# Recognition of a DUF2249 Domain by an Antibody Fv

The surface covered here is a mostly helical face of a small bacterial domain, bordered by loops. Leucines and alanines form a greasy centre, and charged side chains stand around it. A binder for such a face must fill the hydrophobic ground and answer the charges at its rim.

The target is a DUF2249 domain-containing protein from Actinomycetes, and the binder is an antibody Fv. Structures and outcomes alike are computed: "better" and "worse" reflect predicted interface quality, not measured affinity. Residues are numbered sequentially along each chain shown.

Target sequence: MLESGVARTDLDVRGLPRERRHALITAAVDALVPGEGFVLANDHDPVHLRTLLAERYPGQLTWEYLAEGPALWRVMIGRQACC

Starting binder sequence: VH: QVQLVQSGAEVKKPGESLKISCKGSGYDFDFLFVGWVRQKPGKGLEWVGIILITIGIKRYSPSFQGLVTFSADKSSSTAYLQWSSLQASDTAIYYCARGLIYTIDNITWVWGQGTTVTVSS VL: QSVLTQPPSASGTPGQRVTISCSGGSSIIGRRNVNWYQQLPATAPKLLIYNNNKRASGVSDRFSGSKSGTSASLAISGLQSVDEADYFCAAQKGVFSPVLFGGGTKLTVL

A model of the two together, with the target as the first chain:
Amino acid sequence: MLESGVARTDLDVRGLPRERRHALITAAVDALVPGEGFVLANDHDPVHLRTLLAERYPGQLTWEYLAEGPALWRVMIGRQACC
Amino acid sequence: QVQLVQSGAEVKKPGESLKISCKGSGYDFDFLFVGWVRQKPGKGLEWVGIILITIGIKRYSPSFQGLVTFSADKSSSTAYLQWSSLQASDTAIYYCARGLIYTIDNITWVWGQGTTVTVSS
Amino acid sequence: QSVLTQPPSASGTPGQRVTISCSGGSSIIGRRNVNWYQQLPATAPKLLIYNNNKRASGVSDRFSGSKSGTSASLAISGLQSVDEADYFCAAQKGVFSPVLFGGGTKLTVL
């Protein structure tokens, strides 16, 4: 359970192999209940991941860039609060 | 490689509180998912639940909901399992395990050495 | 009481092949990946087989796993006295779903 709907600490995947990044991030998104979210910290724009997640949760996720490189990309990924 | 080191054996009386620890050491980007498992004397394994240390998501097995609390200290790579009031039926070995996720379909667990908790009068 | 059913015991002599079953029906086994763990006396469980049939790193090729729509199986060929242990199947759908454990099988090497 998240304390306030959005996790206070970034999920920082810089340093993980790409395959493990996608699996970890997908698992974290799968764990969100509606209204929850977290910030992903990545070393590049995660456009492929965004596509994969959008296919997995059509119309159910929010995606907001908080930082756009060049070394640090931060994206708020949220589960929409209602059906 | 990440090693999991659990806190030492505990001997307690009914009604006492307890907090046991599970510390990851070494390179631990994969030490983000910590599962807890109970094994009562002479019995099999029971899933207690899981915490994602980094962002604080917790899920308890239904039979443990309300009986234990998970917590973590991200700066020390340590997860905790806590009881507010122990009962004799809590006597068991408690394992922590870190989740290794290579792909969405390949989830495995690497186990700590266990913490023996004995609760008796 | 376990959702996954294993025989409580199994036995064999050195050199034989032994199989240990793990039954849960199609709604349980058919929807989950199965792992197998070895627990030697007074030690933590050790992963043998993951994702139904894949051996973990460092695990002897004498160990193999398989899964049907209703059950999973662990096979140990060329049985050795060091294989005497408890063996547990475990099934999980996703990392945040509960791990379902079998009741365990005590393997005795005669």

In the starting model, heavy-chain Phe29, Leu32 and Phe33 in CDR-H1 lie against the target's Gly15, Leu16, Leu24 and Ala27. CDR-H2 adds Leu52, Thr54, Ile55 and Ile57, which reach the target's Ala28, Leu11, Ala7, Phe38, Leu2 and Ala31. In CDR-H3, Ile101 and Ile104 meet the target's Ala23 and Thr26. The polar contacts include a salt bridge from heavy-chain Asp30 to the target's Arg20. The light chain contributes Phe96, which rests on the target's Ala31.

## 1. Heavy-chain Phe33→Val/Arg59→Phe

Phe33, in CDR-H1, packs against the target's Leu24 and Ala27. Arg59, in CDR-H2, uses its side chain to hydrogen-bond to the backbone of the target's Ala31. This variant shortens the first residue and makes the second aromatic and nonpolar.

Predicted affinity is much lower, and the starting design remains the best design so far. The model no longer places the binder reliably, so the new contacts cannot be read. One likely factor is that phenylalanine cannot supply arginine's side-chain hydrogen bond, but the two changes are not separated.

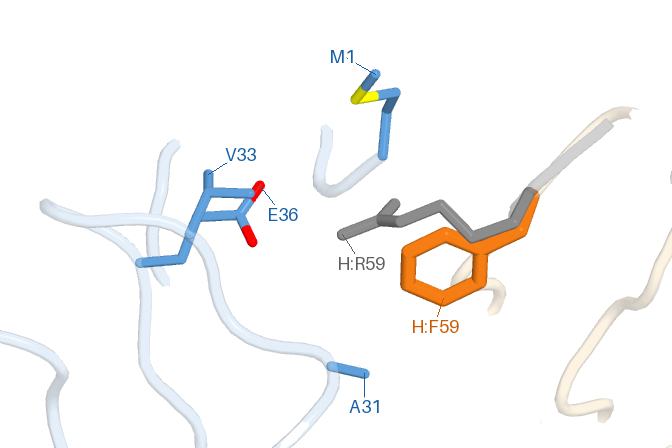
Heavy-chain Arg59→Phe laid onto the earlier design's pose, with the old side chain gray, the new one orange and the target's Met1, Ala31, Val33 and Glu36 blue. In every panel, a dashed line is a polar contact in that particular model; a bond that most other predictions lack is treated as absent in the text.

## 2. Heavy-chain Gly56→Ser/Arg59→Pro

Gly56 sits in CDR-H2, only grazing the target's Met1 and Leu2. Arg59 is again the residue that hydrogen-bonds to the backbone of Ala31. Here serine adds a small polar side chain at 56, while proline removes both charge and hydrogen-bonding ability at 59.

The modelled interface deteriorates badly, so neither change is kept. Once more there is no dependable placement to inspect. Proline's inability to replace arginine's polar contact probably contributes, though the serine may share the blame.

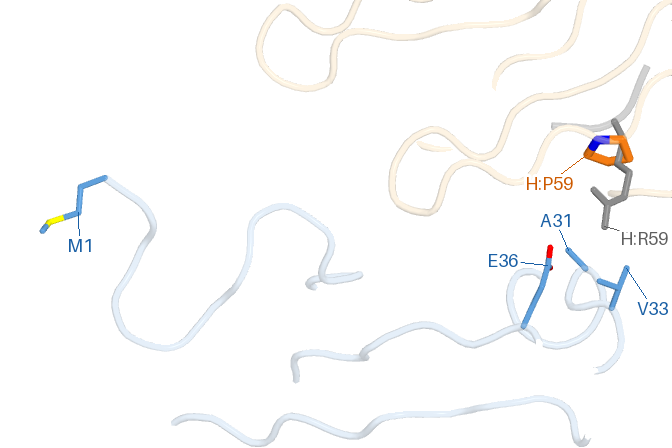
Heavy-chain Arg59→Pro beside the target's Met1, Ala31, Val33 and Glu36.

## 3. Heavy-chain Ile55→Leu/light-chain Gly94→Arg

Heavy-chain Ile55, in CDR-H2, packs against the target's Ala7, Leu11 and Phe38. Light-chain Gly94, in CDR-L3, makes no steady contact with the target. One change swaps one greasy side chain for another of the same size; the other introduces a long positive charge.

Predicted affinity is higher, and both changes are carried forward. Leu55 keeps Leu11 and Phe38 but gives up Ala7. Light-chain Arg94 forms a salt bridge with the target's Asp30, although it also lies near the like-charged Arg56. Elsewhere, heavy-chain Ile104 gains Arg56 and light-chain Val95 gains Ala27, while heavy-chain Lys74 loses Thr9. The new opposite-charge pairing is a plausible source of the gain, but the pair of changes was tested only together.

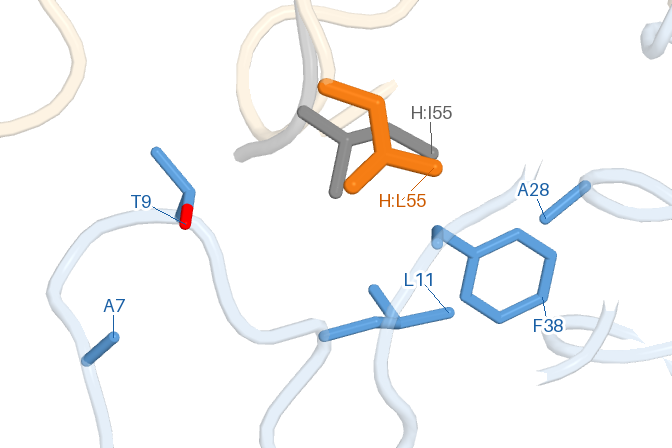
Heavy-chain Ile55→Leu near the target's Ala7, Thr9, Leu11, Ala28 and Phe38.

## 4. Heavy-chain Ile57→Val/Ile101→Leu

Ile57, in CDR-H2, packs on the target's Ala31. Ile101, in CDR-H3, packs on Ala23. Valine is slightly smaller than isoleucine; leucine is the same size with a different branching pattern.

This variant is predicted to bind less well, and the best design so far is unchanged. Val57 now only brushes Ala31, whereas Leu101 still covers Ala23. The smaller side chain at 57 may leave its contact underfilled, but the result belongs to the pair.

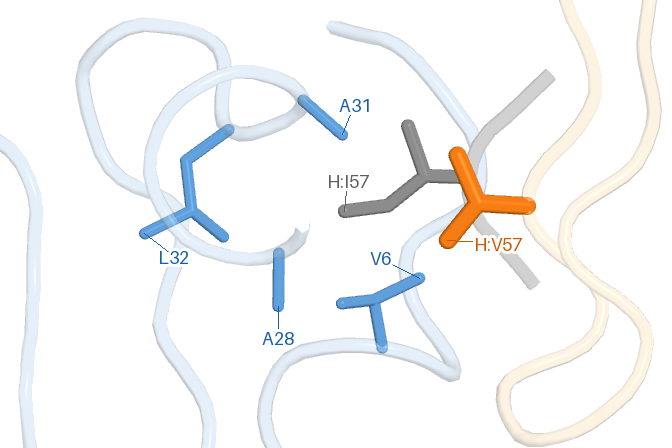
Heavy-chain Ile57→Val near the target's Val6, Ala28, Ala31 and Leu32.

## 5. Heavy-chain Leu52→Phe/Ile104→Ala

Leu52, in CDR-H2, packs on the target's Ala28. Ile104, in CDR-H3, touches Thr26, Asp30 and Arg56. The variant places a larger aromatic side chain at 52 and trims 104 to a single methyl group.

The modelled interface improves, and both changes join the best design so far. Phe52 spans Leu24 as well as Ala28. Ala104 retains only Thr26, while light-chain Arg94 gains a hydrogen bond to the target's Tyr57. Heavy-chain Asp105 now sits near the like-charged Asp30, an apparent cost. Broader hydrophobic cover from Phe52 may help, but the contribution of each change remains unresolved.

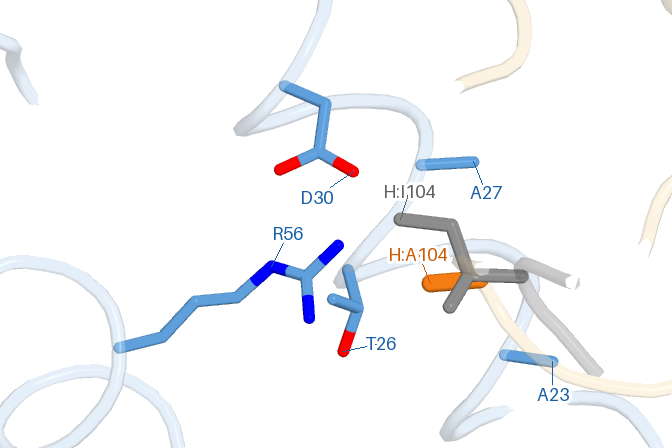
Heavy-chain Ile104→Ala near the target's Ala23, Thr26, Ala27, Asp30 and Arg56.

## 6. Heavy-chain Leu32→Val

Leu32, in CDR-H1, packs on the target's Leu24. Valine keeps the greasy character but has less reach.

Predicted affinity is essentially unchanged, and leucine stays in the best design so far. Val32 makes only a marginal contact with Leu24. Since heavy-chain Phe52 also covers that leucine, the lost contact may be partly redundant.

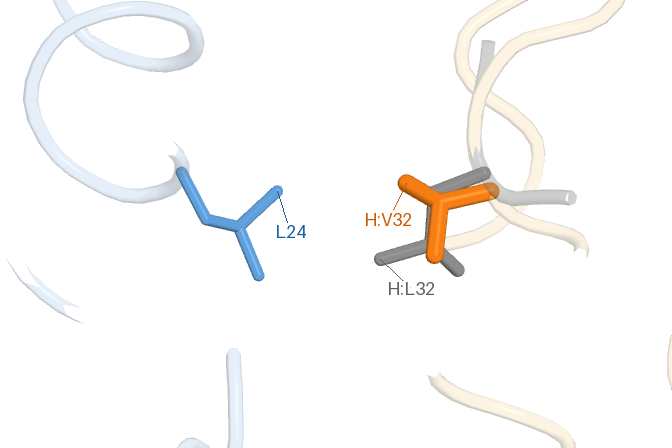
Heavy-chain Leu32→Val beside the target's Leu24.

## 7. Heavy-chain Asp105→Ile

Asp105, in CDR-H3, has two charged neighbours on the target: it forms a salt bridge with Arg56 but lies close to the like-charged Asp30. Isoleucine would remove both the attraction and the repulsion.

Predicted affinity is lower, and Asp105 is retained. Ile105 makes no steady contact with the target. The loss of a partner for Arg56 probably outweighs any relief near Asp30.

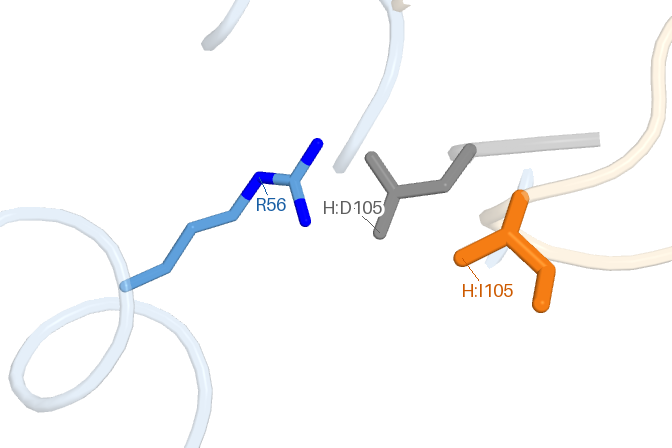
Heavy-chain Asp105→Ile beside the target's Arg56.

## 8. Heavy-chain Thr54→Trp

Thr54, in CDR-H2, packs on the target's Leu11. Tryptophan brings a large aromatic surface and a side chain that can hydrogen-bond.

The prediction barely moves, so threonine remains. Trp54 still covers Leu11, and its side chain also hydrogen-bonds to the backbone of the target's Asp10. The contacts do not explain why this addition brings no predicted benefit.

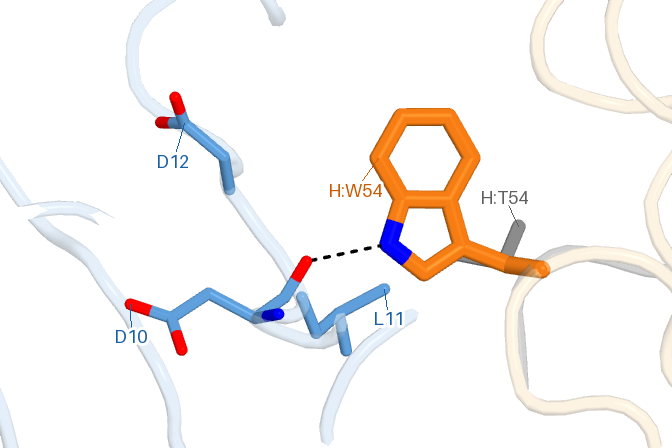
Heavy-chain Thr54→Trp near the target's Asp10, Leu11 and Asp12.

## 9. Heavy-chain Asp105→Ser

The same CDR-H3 aspartate is replaced by a small, polar, uncharged residue. As before, the original side chain pairs with the target's Arg56 while sitting near Asp30.

This variant also has lower predicted affinity, and the best design so far keeps its aspartate. Ser105 has no steady target contact, and light-chain Arg94 loses both its salt bridge with Asp30 and its hydrogen bond to Tyr57. Polarity alone does not seem to replace the negative charge facing Arg56.

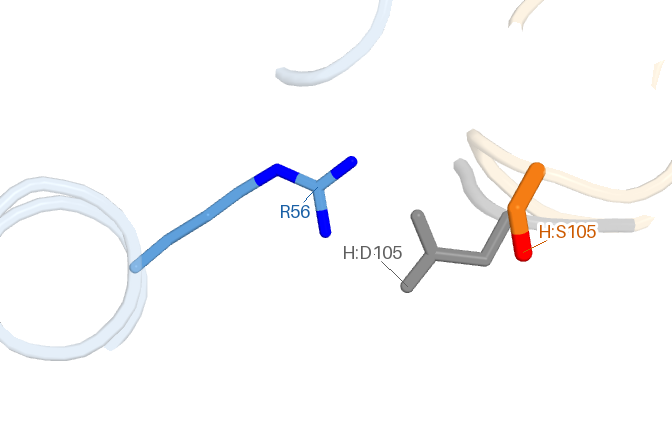
Heavy-chain Asp105→Ser beside the target's Arg56.

## 10. Heavy-chain Leu55→Ser

Leu55, in CDR-H2, now packs on the target's Phe38. Serine is smaller and polar.

The modelled interface deteriorates sharply, and leucine stays. Ser55 leaves Phe38 and rests against Asp10 instead, while light-chain Arg94 loses its salt bridge with Asp30. A likely reason is that serine offers too little hydrophobic surface for Phe38.

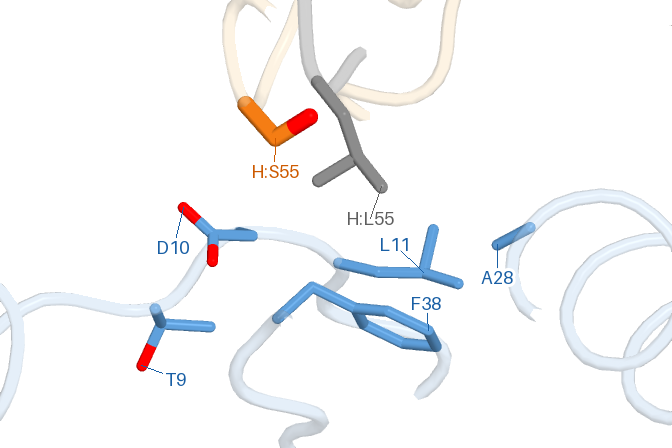
Heavy-chain Leu55→Ser near the target's Thr9, Asp10, Leu11, Ala28 and Phe38.

## 11. Heavy-chain Arg59→Tyr

In the best design so far, Arg59 does two things: its side chain hydrogen-bonds to the backbone of the target's Ala31 and forms a salt bridge with Glu36. Tyrosine can still hydrogen-bond, but carries no positive charge.

Predicted affinity falls far below that of the best design so far, which keeps arginine. Tyr59 preserves the hydrogen bond and packs on Ala31, but the Glu36 salt bridge is gone. Light-chain Arg94 also loses its hydrogen bond to Tyr57. With the Ala31 hydrogen bond intact, the missing charge is the likelier problem.

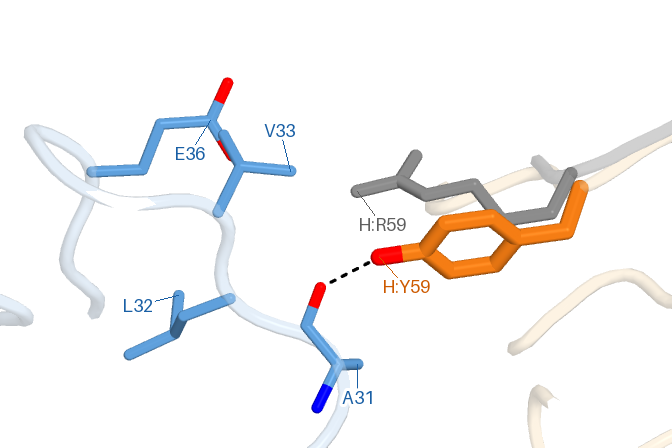
Heavy-chain Arg59→Tyr near the target's Ala31, Leu32, Val33 and Glu36.

## 12. Heavy-chain Phe29→Ile

Phe29, in CDR-H1, lies across the target's Leu16 and Arg20. Isoleucine remains hydrophobic but lacks the aromatic ring.

The variant is predicted to be worse, and phenylalanine is kept. Ile29 holds on to Leu16 but not Arg20. The smaller, non-aromatic side chain probably covers this edge less completely.

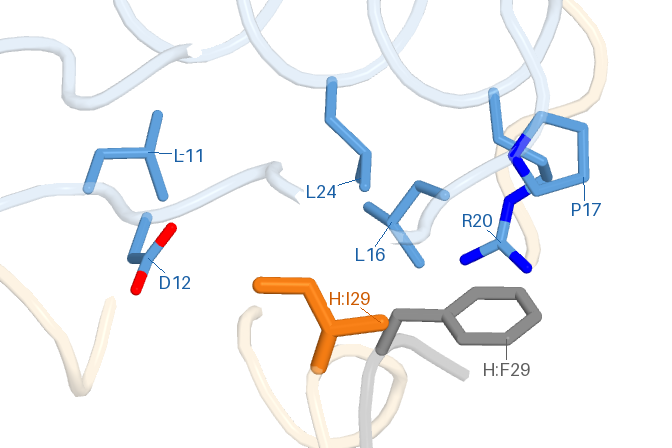
Heavy-chain Phe29→Ile near the target's Leu11, Asp12, Leu16, Pro17, Arg20 and Leu24.

## 13. Heavy-chain Ile101→Leu

Ile101, in CDR-H3, packs on the target's Ala23. This change, seen earlier alongside Ile57→Val, now stands alone in a later background.

Predicted affinity is higher, and Leu101 enters the best design so far. It still packs on Ala23, with no new contact to account for the gain. A better fit from leucine's different shape is possible, but the contacts do not establish it.

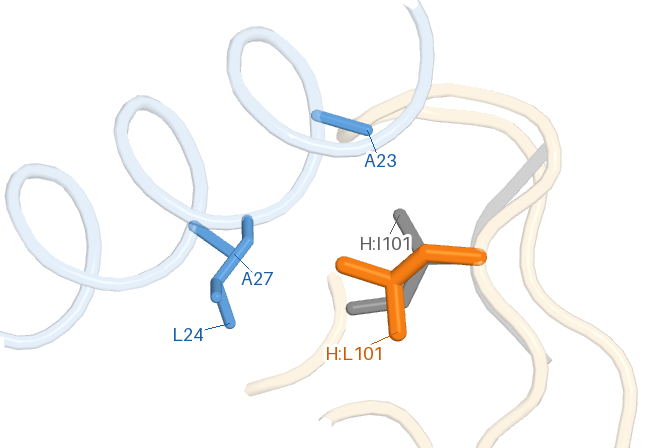
Heavy-chain Ile101→Leu near the target's Ala23, Leu24 and Ala27.

## 14. Heavy-chain Phe29→Met/Arg59→Thr

Phe29 now touches the target's Asp12, Leu16 and Leu24. Arg59 keeps its side-chain hydrogen bond to the backbone of Ala31 and its salt bridge with Glu36. Methionine is flexible and greasy but not aromatic; threonine is short and uncharged.

The modelled interface deteriorates, and both original residues remain. Met29 contacts Arg20 and Leu24, while Thr59 has no steady target contact. Losing arginine's charge and reach is a reasonable explanation, although the methionine may also contribute.

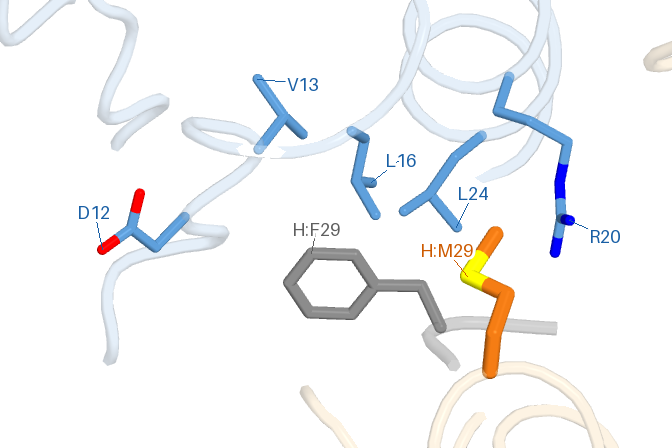
Heavy-chain Phe29→Met near the target's Asp12, Val13, Leu16, Arg20 and Leu24.

## 15. Heavy-chain Gly99→Ala

Gly99 lies in CDR-H3 without steady contact with the target. Alanine adds one methyl group and usually leaves the backbone less flexible.

Predicted affinity rises, and Ala99 is carried forward. It too makes no steady target contact. Elsewhere, heavy-chain Leu55 gains Ala7, and Ile57 exchanges Ala31 for Leu2; heavy-chain Asp30 loses its salt bridge with Arg20. An indirect effect on the loop is possible, but this mixture of gains and losses does not explain the improvement.

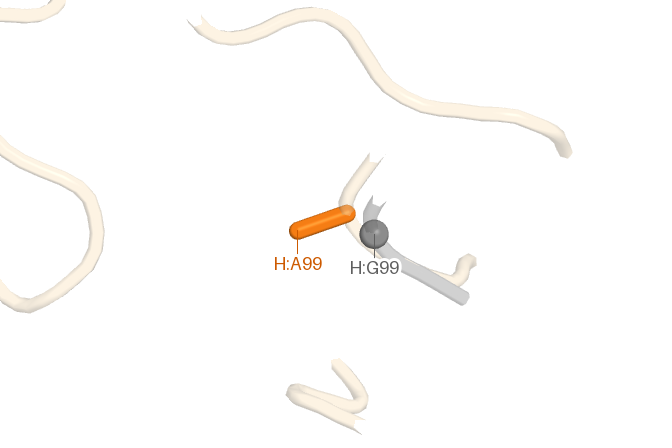
Heavy-chain Gly99→Ala, with no target residue close enough to be drawn.

## 16. Heavy-chain Phe31→Trp

Phe31, in CDR-H1, packs among the target's Leu11, Asp12, Leu16 and Leu24. Tryptophan is also aromatic, but bulkier.

The result is a lower predicted affinity, so Phe31 stays. Trp31 has no steady target contact. Heavy-chain Asp30 regains its salt bridge with Arg20, but Leu55 loses Ala7 and Ile57 loses Leu2. The larger ring system may not fit the space that phenylalanine occupies.

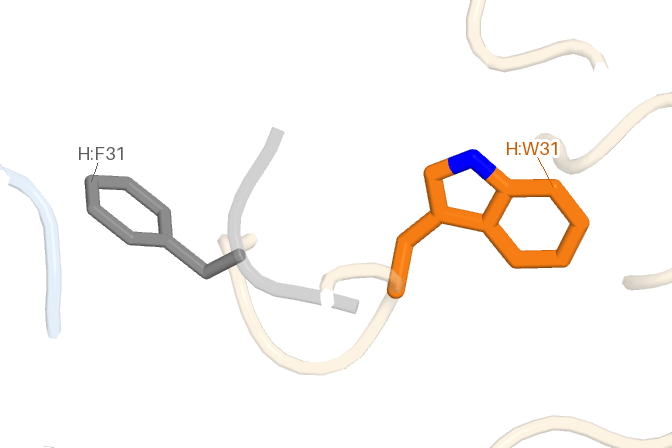
Heavy-chain Phe31→Trp with the old binder laid onto the new pose and no target residue close enough to be drawn.

## 17. Heavy-chain Phe52→Val/light-chain Phe96→Trp

Heavy-chain Phe52, in CDR-H2, packs on the target's Leu24 and Ala28. Light-chain Phe96, in CDR-L3, packs on Ala31. The variant shrinks the first side chain and enlarges the second.

Predicted affinity is much lower, and neither change is kept. Val52 only skims Ala31. Light-chain Trp96 packs on Asp30 and Ala31, and its side chain hydrogen-bonds to the backbone of Asp30. Meanwhile, heavy-chain Phe33, Thr54 and Ile57 lose contacts with Leu24, Leu11 and Leu2, respectively. Valine's smaller surface may weaken the hydrophobic centre, but the tryptophan's effect is not isolated.

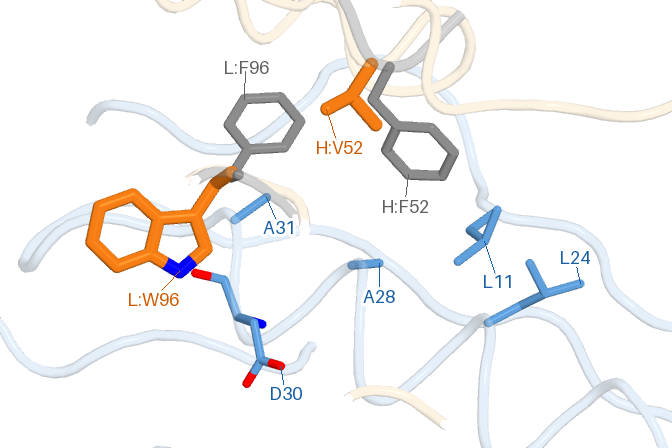
Heavy-chain Phe52→Val and light-chain Phe96→Trp near the target's Leu11, Leu24, Ala28, Asp30 and Ala31.

## The overall best design

The design carrying Ala99 is the overall best. It combines heavy-chain Leu52→Phe, Ile55→Leu, Gly99→Ala, Ile101→Leu and Ile104→Ala with light-chain Gly94→Arg. Its predicted affinity is much higher than that of the starting design, and its modelled interface is confident.

Final binder sequence: VH: QVQLVQSGAEVKKPGESLKISCKGSGYDFDFLFVGWVRQKPGKGLEWVGIIFITLGIKRYSPSFQGLVTFSADKSSSTAYLQWSSLQASDTAIYYCARALLYTADNITWVWGQGTTVTVSS VL: QSVLTQPPSASGTPGQRVTISCSGGSSIIGRRNVNWYQQLPATAPKLLIYNNNKRASGVSDRFSGSKSGTSASLAISGLQSVDEADYFCAAQKRVFSPVLFGGGTKLTVL

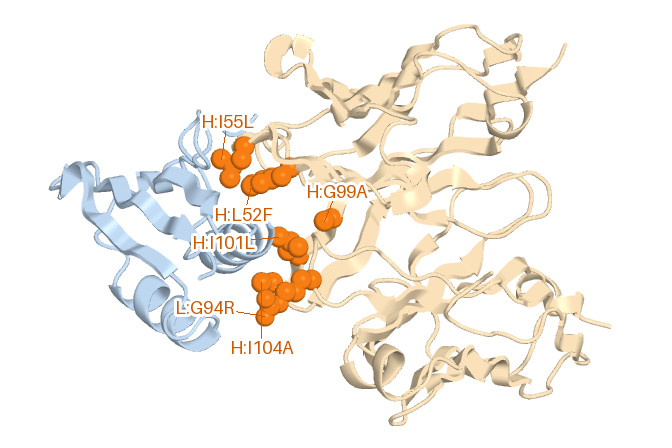
The whole final complex, with the target pale blue, the binder pale orange and the side chains that differ from the start shown as orange spheres.

## What this target wants from a binder

The predictions favor a hydrophobic centre with charges matched around it. On the heavy chain, Phe31, Phe33 and Phe52 cover the target's Leu24 and its neighbours. Phe31 is preferred over the bulkier tryptophan. The cases for Phe33 and Phe52 are less certain, because each was changed only alongside another residue. Phe29 is favored over isoleucine; methionine there was tested only with a change at 59.

Position 55 needs a greasy side chain. Leucine serves well and serine poorly, though leucine's advantage over isoleucine is not isolated. Leucine is also favored at 101, for reasons the contacts leave open. Position 32 tolerates valine, and position 54 accepts tryptophan without predicted gain.

Charge matters as much as grease. Arg59 is the clearest case: every replacement tried is predicted to be worse, and tyrosine fails even while keeping the hydrogen bond to Ala31. Asp105 should stay negative to face the target's Arg56, despite its closeness to Asp30. Light-chain Arg94 offers a plausible partner for Asp30, but its benefit was seen only together with Leu55.

The predictions therefore advise against removing the charges at 59 or 105, putting a polar residue at 55, or assuming that a larger aromatic ring or an extra hydrogen bond must help. Ala99 adds a further caution: a residue that does not touch the target can still change the predicted outcome.